# Antibody substitutions against a bacterial dehydratase

How can an antibody grip a surface where nonpolar side chains lie among acids, bases and histidines? Covering nonpolar groups is generally favorable, but taking water away from a charge carries a cost. A mostly helical site on a putative bacterial pterin-4-alpha-carbinolamine dehydratase presents just this mixture.

Target sequence: MSEHALSQPAIHLALKHLPSWQYQNNFIVNSYRFKNFVQAFEFMGRVADYAEQQNHHPDWSNCYNKVDISLTTHELGGVSERDFKLATLIEDLYQQYYLTK

Starting antibody Fv: VH: QVQLVQSGAEVKKPGASVKVSCKASGYTLKFSLVHWVRQAPGQGLEWMGYINILLGSTNYHQNFKDRVTMTRDTSISTAYMELSRLRSDDTAVYYCARQDLMDFTSQRMKPWGQGTTVTVSS VL: DIVMSQSPSSLSASVGDRVTITCKSSQSLYDVKVELNMLAWYQQKPGKSPKLLIYWGTNRESGVPDRFSGSGSGTDFTLTISSLQPEDFATYYCQQDYKNYTFGQGTKLEIK

Here is the predicted structure of the unmutated complex.
Amino acid sequence: MSEHALSQPAIHLALKHLPSWQYQNNFIVNSYRFKNFVQAFEFMGRVADYAEQQNHHPDWSNCYNKVDISLTTHELGGVSERDFKLATLIEDLYQQYYLTK
Amino acid sequence: QVQLVQSGAEVKKPGASVKVSCKASGYTLKFSLVHWVRQAPGQGLEWMGYINILLGSTNYHQNFKDRVTMTRDTSISTAYMELSRLRSDDTAVYYCARQDLMDFTSQRMKPWGQGTTVTVSS
Amino acid sequence: DIVMSQSPSSLSASVGDRVTITCKSSQSLYDVKVELNMLAWYQQKPGKSPKLLIYWGTNRESGVPDRFSGSGSGTDFTLTISSLQPEDFATYYCQQDYKNYTFGQGTKLEIK
């Protein structure tokens, strides 16, 4: 596990394999949209399970069918490996259950 | 310490398919790409593509995209490469190689599997 | 595909010699967002799988002897072995990962 915040070049290298995520203002961020509020809230519940398992939690919001997710490691003052692990689990969750077929 | 172990040598006839496995021992492949690279006798290395183990997405080199299928089984930390409609010029050693996406000091192909010899003969 | 051209295709040298191998790409491998040249060097001994030597053009992989060094940027890269040892008999490949993954054709190094 990383014990320090990643450099901006290291962040961009990691983002090459998470193309829907972006680096903004010391966070990595993404927005997900769903058919309706029930799906969005269900997704947030599944993300919450991962966050508890990883002991790492997002800064996020929900408006109807949209979930905005921002990840950083506050105690390190920047984005770390923990943010990328959670982001990748979140992306997998979305693709597995919510991506249009 | 950490190894990729590939399935054994295969002899196939033209027109057949081959499926090579690549199993990680000592760690999980979860946050990894697995690349497949082949080497015909006396020739250089040829990148075939990769699979993202967690996401299941693939990126195939144009020369193989209509004949190759890469899959994985995360429960047994194993990646697979299947090449169909085999020709004699597909005779090669086929390597898998891991790229650890959580290794922020170096995201390179390491380690490599031991290679699987596939011989296609009429 | 980004084409990777190595030179020479083969060479022979004596123990202790300084050896250089060049690699040219058909387009720049410098990625401005990651601020790195997306080029690696591999060593492959007969019957063995490739081994990473150099990544990002100049960085030596852990456990690689310091007689191996990489230099260059953009489209022109060089692998140097400052004092050739008997165990350095191998084929050397450059590899780009700027856009997909492409290997050079290889340089076979024979020890006299």
């Amino acid at each position: 596990m990383s014990e320090h915040a990643l450099s901006q070049p290291a962040i961009h290298l990691a983002l090459k394999h998470l193309p829907s995520w972006q680096y903004q203002n010391n966070f990595i961020v993404n927005s997900y949209r769903f058919k309706n509020f029930v799906q969005a809230f269900e997704f947030m519940g599944r993300v919450a399970d991962y966050a508890e398992q990883q002991n790492h939690h997002p800064d996020w919001s929900n408006c109807y069918n949209k979930v905005d997710i921002s990840l950083t490691t506050h105690e390190l003052g920047g984005v770390s490996e923990r943010d990328f692990k959670l982001a990748t689990l979140i992306e997998d969750l979305y693709q597995q259950y919510y991506l249009t077929k | 310490q950490v190894q990729l172990v590939q399935s054994g040598a295969e002899v196939k006839k033209p027109g057949a398919s081959v499926k090579v496995s690549c199993k990680a021992s000592g760690y999980t492949l979860k946050f990894s790409l697995v690349h497949w690279v082949r080497q015909a006798p006396g020739q250089g290395l040829e990148w075939m593509g990769y699979i993202n183990i967690l996401l299941g997405s693939t990126n195939y080199h144009q020369n193989f995209k209509d004949r190759v299928t890469m899959t994985r089984d995360t429960s047994i930390s194993t990646a697979y490469m299947e090449l169909s409609r085999l020709r004699s010029d597909d005779t090669a050693v086929y390597y898998c190689a891991r790229q650890d996406l959580m290794d922020f000091t170096s995201q390179r192909m390491k380690p490599w599997g031991q290679g699987t010899t596939v011989t296609v003969s009429s | 595909d980004i084409v990777m051209s190595q030179s020479p295709s083969s060479l022979s040298a004596s123990v202790g010699d300084r050896v250089t191998i060049t690699c040219k790409s058909s387009q720049s491998l410098y990625d401005v967002k990651v601020e790195l040249n997306m080029l690696a060097w591999y060593q492959q001994k007969p019957g063995k799988s490739p081994k990473l030597l150099i990544y990002w053009g100049t960085n030596r992989e852990s456990g690689v002897p310091d007689r191996f060094s990489g230099s260059g940027s953009g489209t022109d890269f060089t692998l140097t072995i400052s004092s050739l040892q008997p165990e350095d008999f191998a084929t050397y490949y450059c590899q780009q990962d700027y856009k997909n993954y492409t290997f050079g054709q290889g340089t076979k190094l024979e020890i006299k």

All structures and binding outcomes here are computed predictions, and none has been measured. The prefixes H: and L: mark the antibody's heavy and light chains, and target residues have no prefix. Numbering is sequential along each chain. Each variant is compared with the reference, the best design so far.

## H:Leu54 to Lys

Problem: What does lysine do at this CDR-H2 position?

Solution: Predicted binding is improved, and the variant becomes the reference. Like leucine, lysine lies against Thr88 and Asp92, but it also forms a salt bridge with Asp92, which plausibly helps. Elsewhere, H:Leu33 gains contact with His17, H:Leu55 with Thr88, and H:Met102 with Glu81.

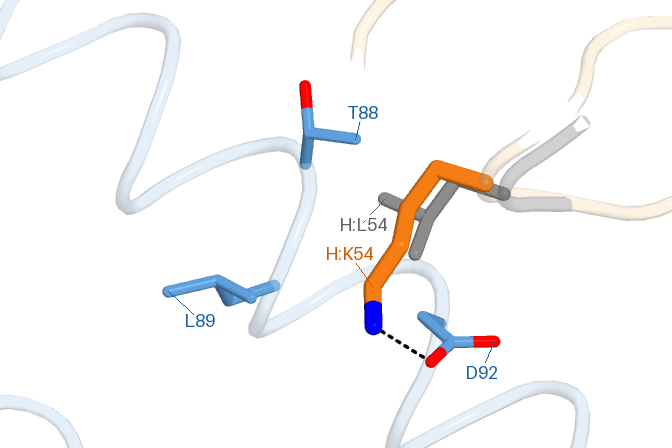
H:Leu54 to Lys, with the old side chain gray, the new one orange, and target residues Thr88, Leu89 and Asp92 blue. The close-ups each come from a single predicted structure, whose polar contacts are dashed; the discussion ignores those that don't recur across predictions.

## H:Phe104 to Lys

Problem: How does lysine compare with this CDR-H3 ring?

Solution: It is predicted to weaken binding greatly. Phenylalanine nestles among Leu6, Ala14, Glu81 and Phe84, whereas the lysine variant cannot be placed reliably on the target. A charge probably suits this largely nonpolar patch poorly, despite the nearby glutamate.

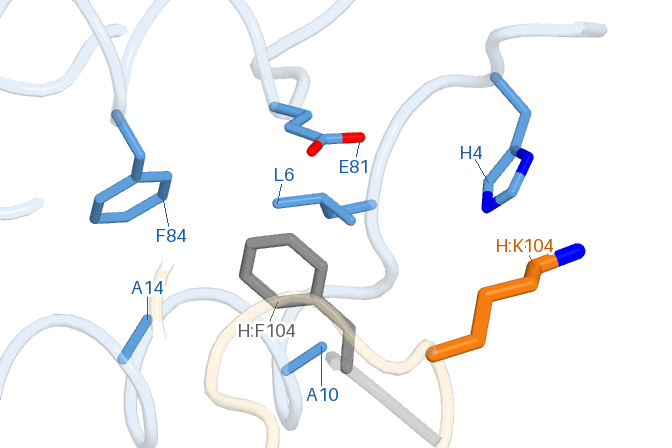
H:Phe104 to Lys, with Leu6, Ala14, Glu81 and Phe84.

## H:Phe104 to Met

Problem: What happens with methionine at the same position?

Solution: The variant comes out behind in the prediction. Methionine reaches the same four residues, while H:Leu55 loses Thr88. A flexible nonpolar chain seems to replace the broad, rigid ring only in part.

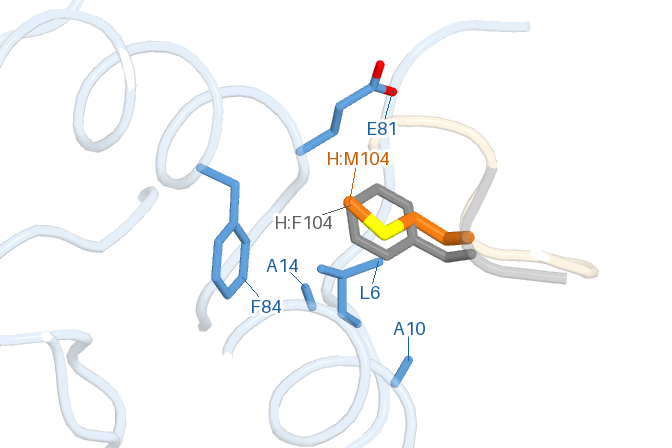
H:Phe104 to Met, among Leu6, Ala14, Glu81 and Phe84.

## H:Gln107 to Trp

Problem: What follows when this CDR-H3 glutamine becomes tryptophan?

Solution: Predicted binding is sharply reduced. Glutamine touches Leu13, and tryptophan extends to Ala14 and His17 as well. The added contacts do not explain the loss, though the bulky ring may be awkward to accommodate.

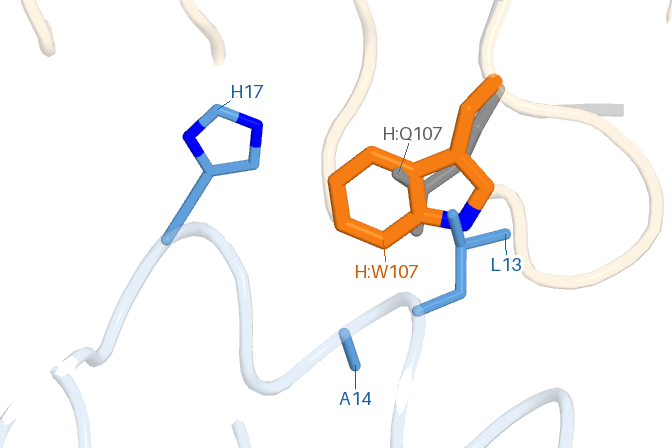
H:Gln107 to Trp, beside Leu13, Ala14 and His17.

## H:Lys30 to Tyr and L:Lys33 to Gln

Problem: What is the effect of replacing these lysines in CDR-H1 and CDR-L1?

Solution: Together the substitutions are predicted to weaken binding. H:Tyr30 rests on Leu89, which the lysine only grazes, and L:Gln33 keeps the contact with His12. Neither observation accounts for the decline, and neither substitution is tested alone.

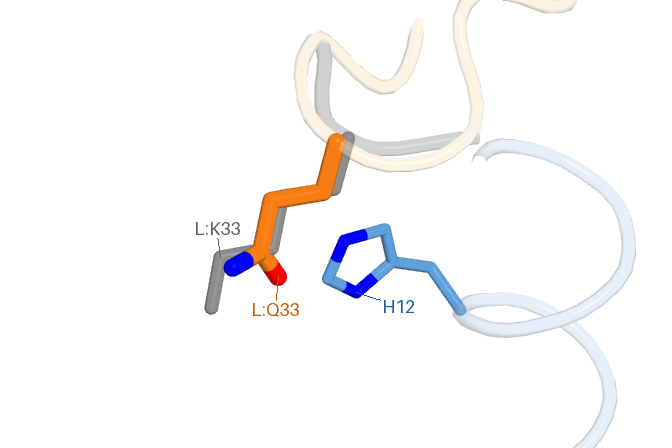
L:Lys33 to Gln, beside His12.

## L:Val34 to Leu

Problem: How does one more carbon in this CDR-L1 side chain affect the design?

Solution: Predicted binding is reduced. Both side chains meet His12 and Leu13, but with leucine, L:Asp31 loses its salt bridge to Lys16 and L:Glu35 leaves Pro9. The longer side chain may displace its neighbors in the loop.

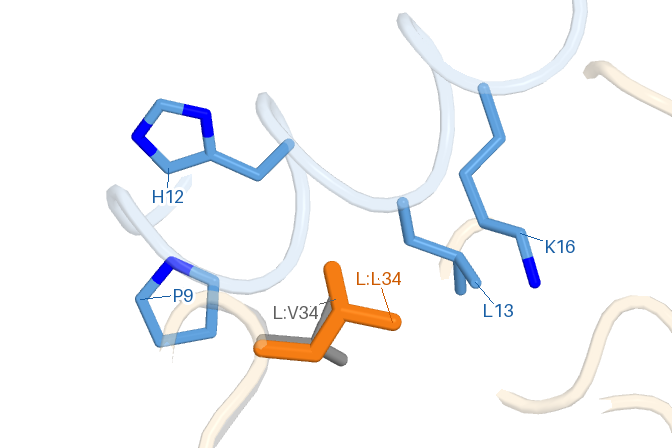
L:Val34 to Leu, with Pro9, His12, Leu13 and Lys16.

## H:Phe31 to Leu

Problem: What comes of exchanging aromatic for aliphatic in CDR-H1?

Solution: The variant falls far behind in the prediction. Leucine retains the ring's contacts with Lys85 and Thr88, yet H:Met102 loses Lys85 and H:Phe104 loses Phe84. This suggests that H:Phe31 helps seat CDR-H3.

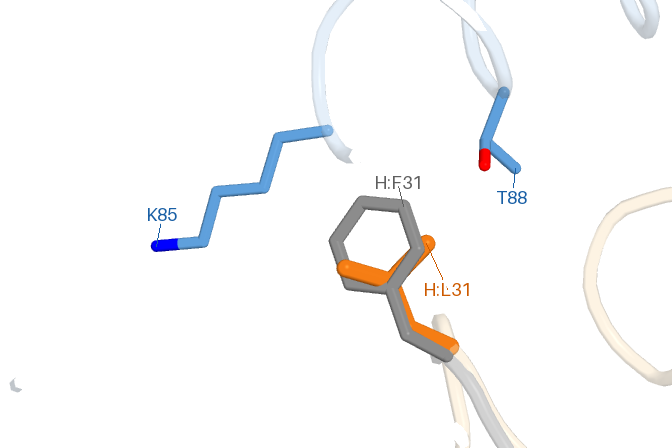
H:Phe31 to Leu, next to Lys85 and Thr88.

## H:Leu55 to Asn and L:Tyr101 to Asn

Problem: How do asparagines fare at these CDR-H2 and CDR-L3 positions?

Solution: Predicted binding drops steeply. In the reference, H:Leu55 lies across Thr88, Glu91 and Asp92, while L:Tyr101 just brushes His17. The variant has no dependable modelled arrangement. Losing leucine's nonpolar surface is a plausible cause, but the two effects cannot be separated.

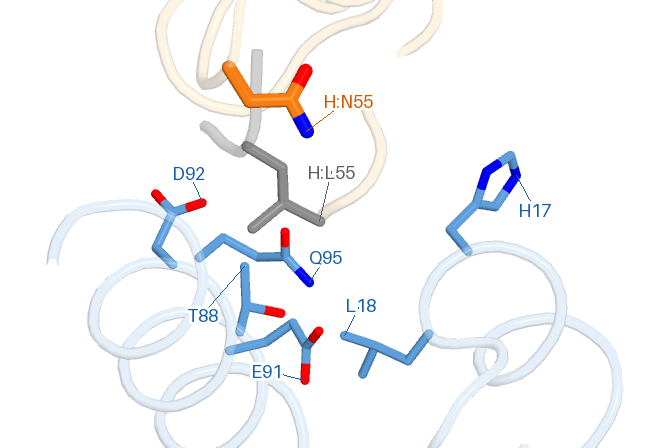
H:Leu55 to Asn, with Thr88, Glu91, Asp92 and Gln95.

## L:Leu36 to Ala

Problem: What does shortening this CDR-L1 side chain do?

Solution: It is predicted to strengthen binding, so L:Ala36 joins H:Lys54 in the reference. Neither leucine nor alanine touches the target consistently, leaving the gain unexplained by contacts. An indirect effect on loop shape is possible.

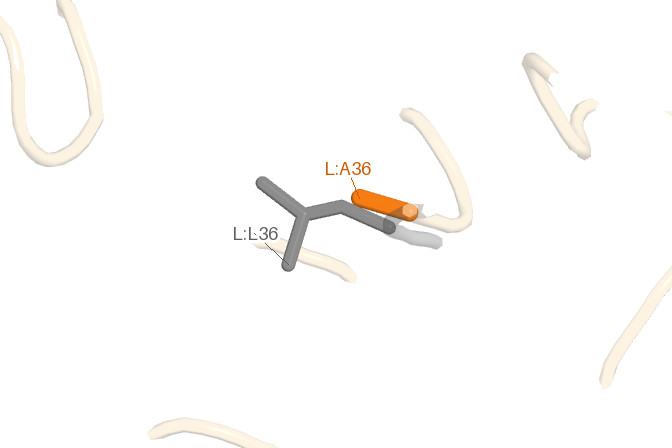
L:Leu36 to Ala, with no target residue close enough to be drawn.

## H:Phe104 to Met and L:Glu35 to Ile

Problem: How does the CDR-H3 methionine perform alongside a CDR-L1 isoleucine?

Solution: The prediction puts this pair far behind. Methionine keeps phenylalanine's partners, and isoleucine meets Pro9 as glutamate does. However, H:Tyr50 loses His17, H:Leu55 loses Thr88, and H:Met102 loses Glu81. Methionine, unfavorable alone, probably contributes, while isoleucine's share is uncertain.

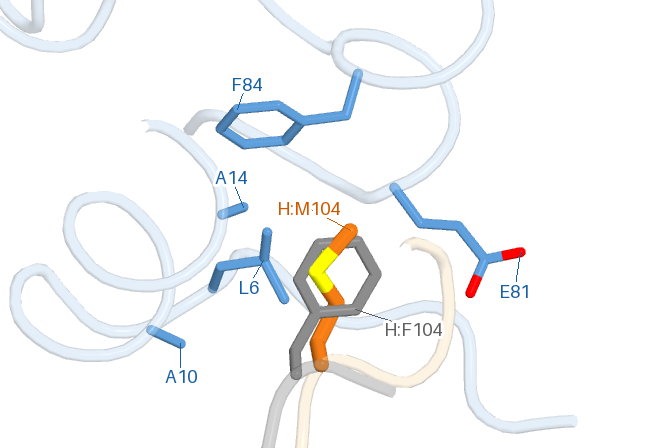
H:Phe104 to Met, with Leu6, Ala10, Ala14, Glu81 and Phe84.

## L:Lys33 to Leu

Problem: What happens when this CDR-L1 position becomes nonpolar?

Solution: Predicted binding is essentially unchanged, and the reference keeps lysine. Either side chain leans on His12, so that contact appears not to need a positive charge.

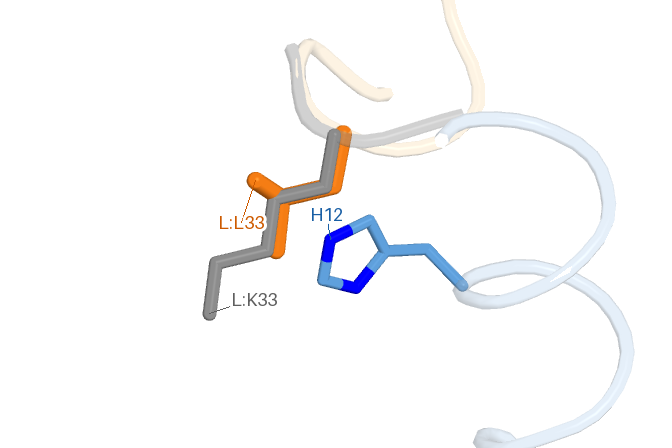
L:Lys33 to Leu, next to His12.

## H:Leu55 to Tyr

Problem: How does tyrosine compare with this CDR-H2 leucine?

Solution: Predicted binding is greatly reduced. Tyrosine still covers Thr88, Glu91 and Asp92 and adds a hydrogen bond to the Thr88 backbone. Meanwhile, H:Tyr50 parts from His17 and H:Met102 from Glu81. Accommodating the ring may cost more than the hydrogen bond returns.

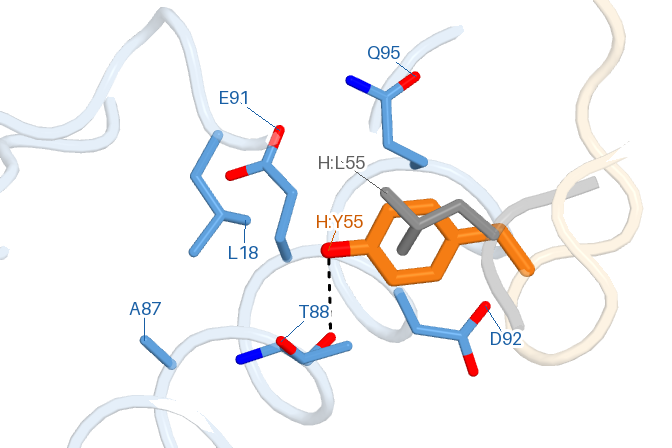
H:Leu55 to Tyr, beside Thr88, Glu91 and Asp92.

## H:Lys54 to Thr and H:Gln107 to Ser

Problem: What do small hydroxyl-bearing residues do in CDR-H2 and CDR-H3?

Solution: The variant comes out ahead in the prediction, and both substitutions enter the reference. Threonine stays against Thr88 and Asp92 without the salt bridge, and serine only skims Leu13, glutamine's partner. H:Phe31 gains Leu89, while H:Leu33 loses His17. Smaller side chains may let the loops settle better, but neither substitution can be credited alone.

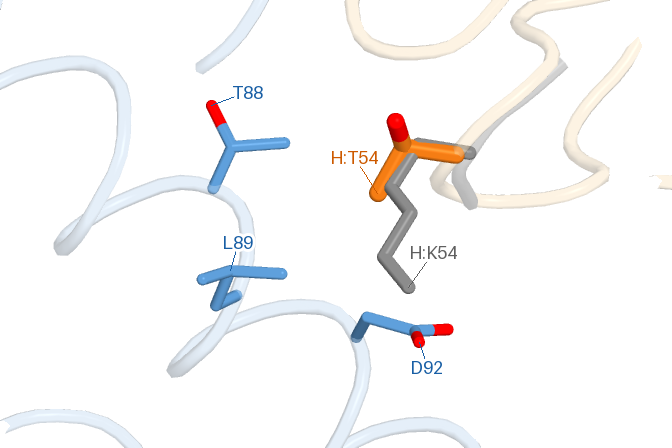
H:Lys54 to Thr, with Thr88, Leu89 and Asp92.

## H:Met102 to Tyr and L:Val34 to Glu

Problem: What results from adding a ring to CDR-H3 and an acid to CDR-L1?

Solution: The pair is predicted to weaken binding severely. Methionine contacts Glu81, Phe84 and Lys85, whereas tyrosine meets Ala14 and Phe84 and hydrogen-bonds to Thr88. Glutamate keeps valine's Leu13 contact and adds a salt bridge to Lys16. H:Leu33 regains His17, but H:Phe104 trades Glu81 and Phe84 for Ala10, and L:Trp56 loses Leu13. The disturbed packing, whichever substitution causes it, seems to outweigh the new polar bonds.

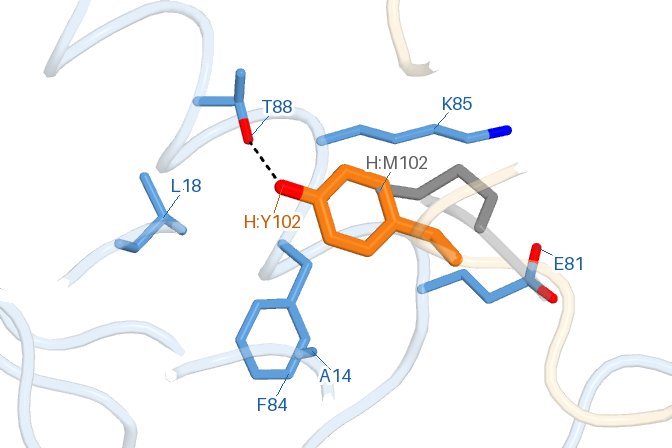
H:Met102 to Tyr, among Ala14, Glu81, Phe84, Lys85 and Thr88.

## L:Lys33 to Asp

Problem: What does reversing this CDR-L1 charge do?

Solution: Predicted binding stays about level, so the reference stands. Aspartate touches His12 as lysine does, again suggesting that charge matters little here.

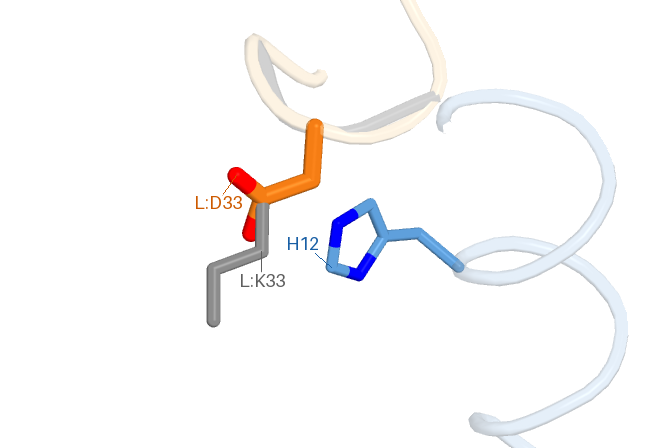
L:Lys33 to Asp, with His12.

## What this target wants from a binder

The best design carries H:Leu54 to Thr, H:Gln107 to Ser and L:Leu36 to Ala. It has a confidently modelled interface and comes out far ahead of the start in the prediction.

Final sequence: VH: QVQLVQSGAEVKKPGASVKVSCKASGYTLKFSLVHWVRQAPGQGLEWMGYINITLGSTNYHQNFKDRVTMTRDTSISTAYMELSRLRSDDTAVYYCARQDLMDFTSSRMKPWGQGTTVTVSS VL: DIVMSQSPSSLSASVGDRVTITCKSSQSLYDVKVEANMLAWYQQKPGKSPKLLIYWGTNRESGVPDRFSGSGSGTDFTLTISSLQPEDFATYYCQQDYKNYTFGQGTKLEIK

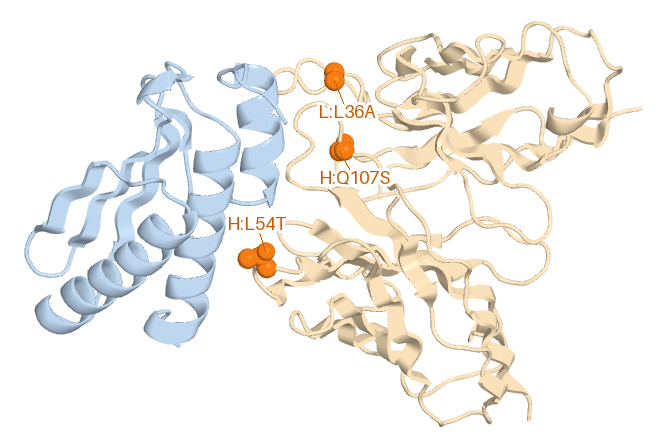
The whole final complex, with the target pale blue, the binder pale orange, and side chains that differ from the start as orange spheres.

The predictions favor nonpolar packing by the heavy chain: the H:Phe104 ring among Leu6, Ala14, Glu81 and Phe84, the H:Phe31 ring over Lys85, Thr88 and Leu89, and aliphatic H:Leu55 across Thr88, Glu91 and Asp92. Flexible H:Met102 also appears worth keeping, though it is replaced only in a pair. On the light chain, they favor compact L:Val34 on Leu13, beside the salt bridge from L:Asp31 to Lys16.

Small residues are favored at L:Ala36 and, as a pair, at H:Thr54 and H:Ser107. Lysine also outperforms leucine at H:54, but its salt bridge is not essential. Position L:33 accepts positive, negative or nonpolar side chains.

The predictions argue against lysine or methionine at H:104, leucine at H:31 or L:34, and large rings at H:55 or H:107. A new hydrogen bond or salt bridge is best judged alongside the packing lost elsewhere.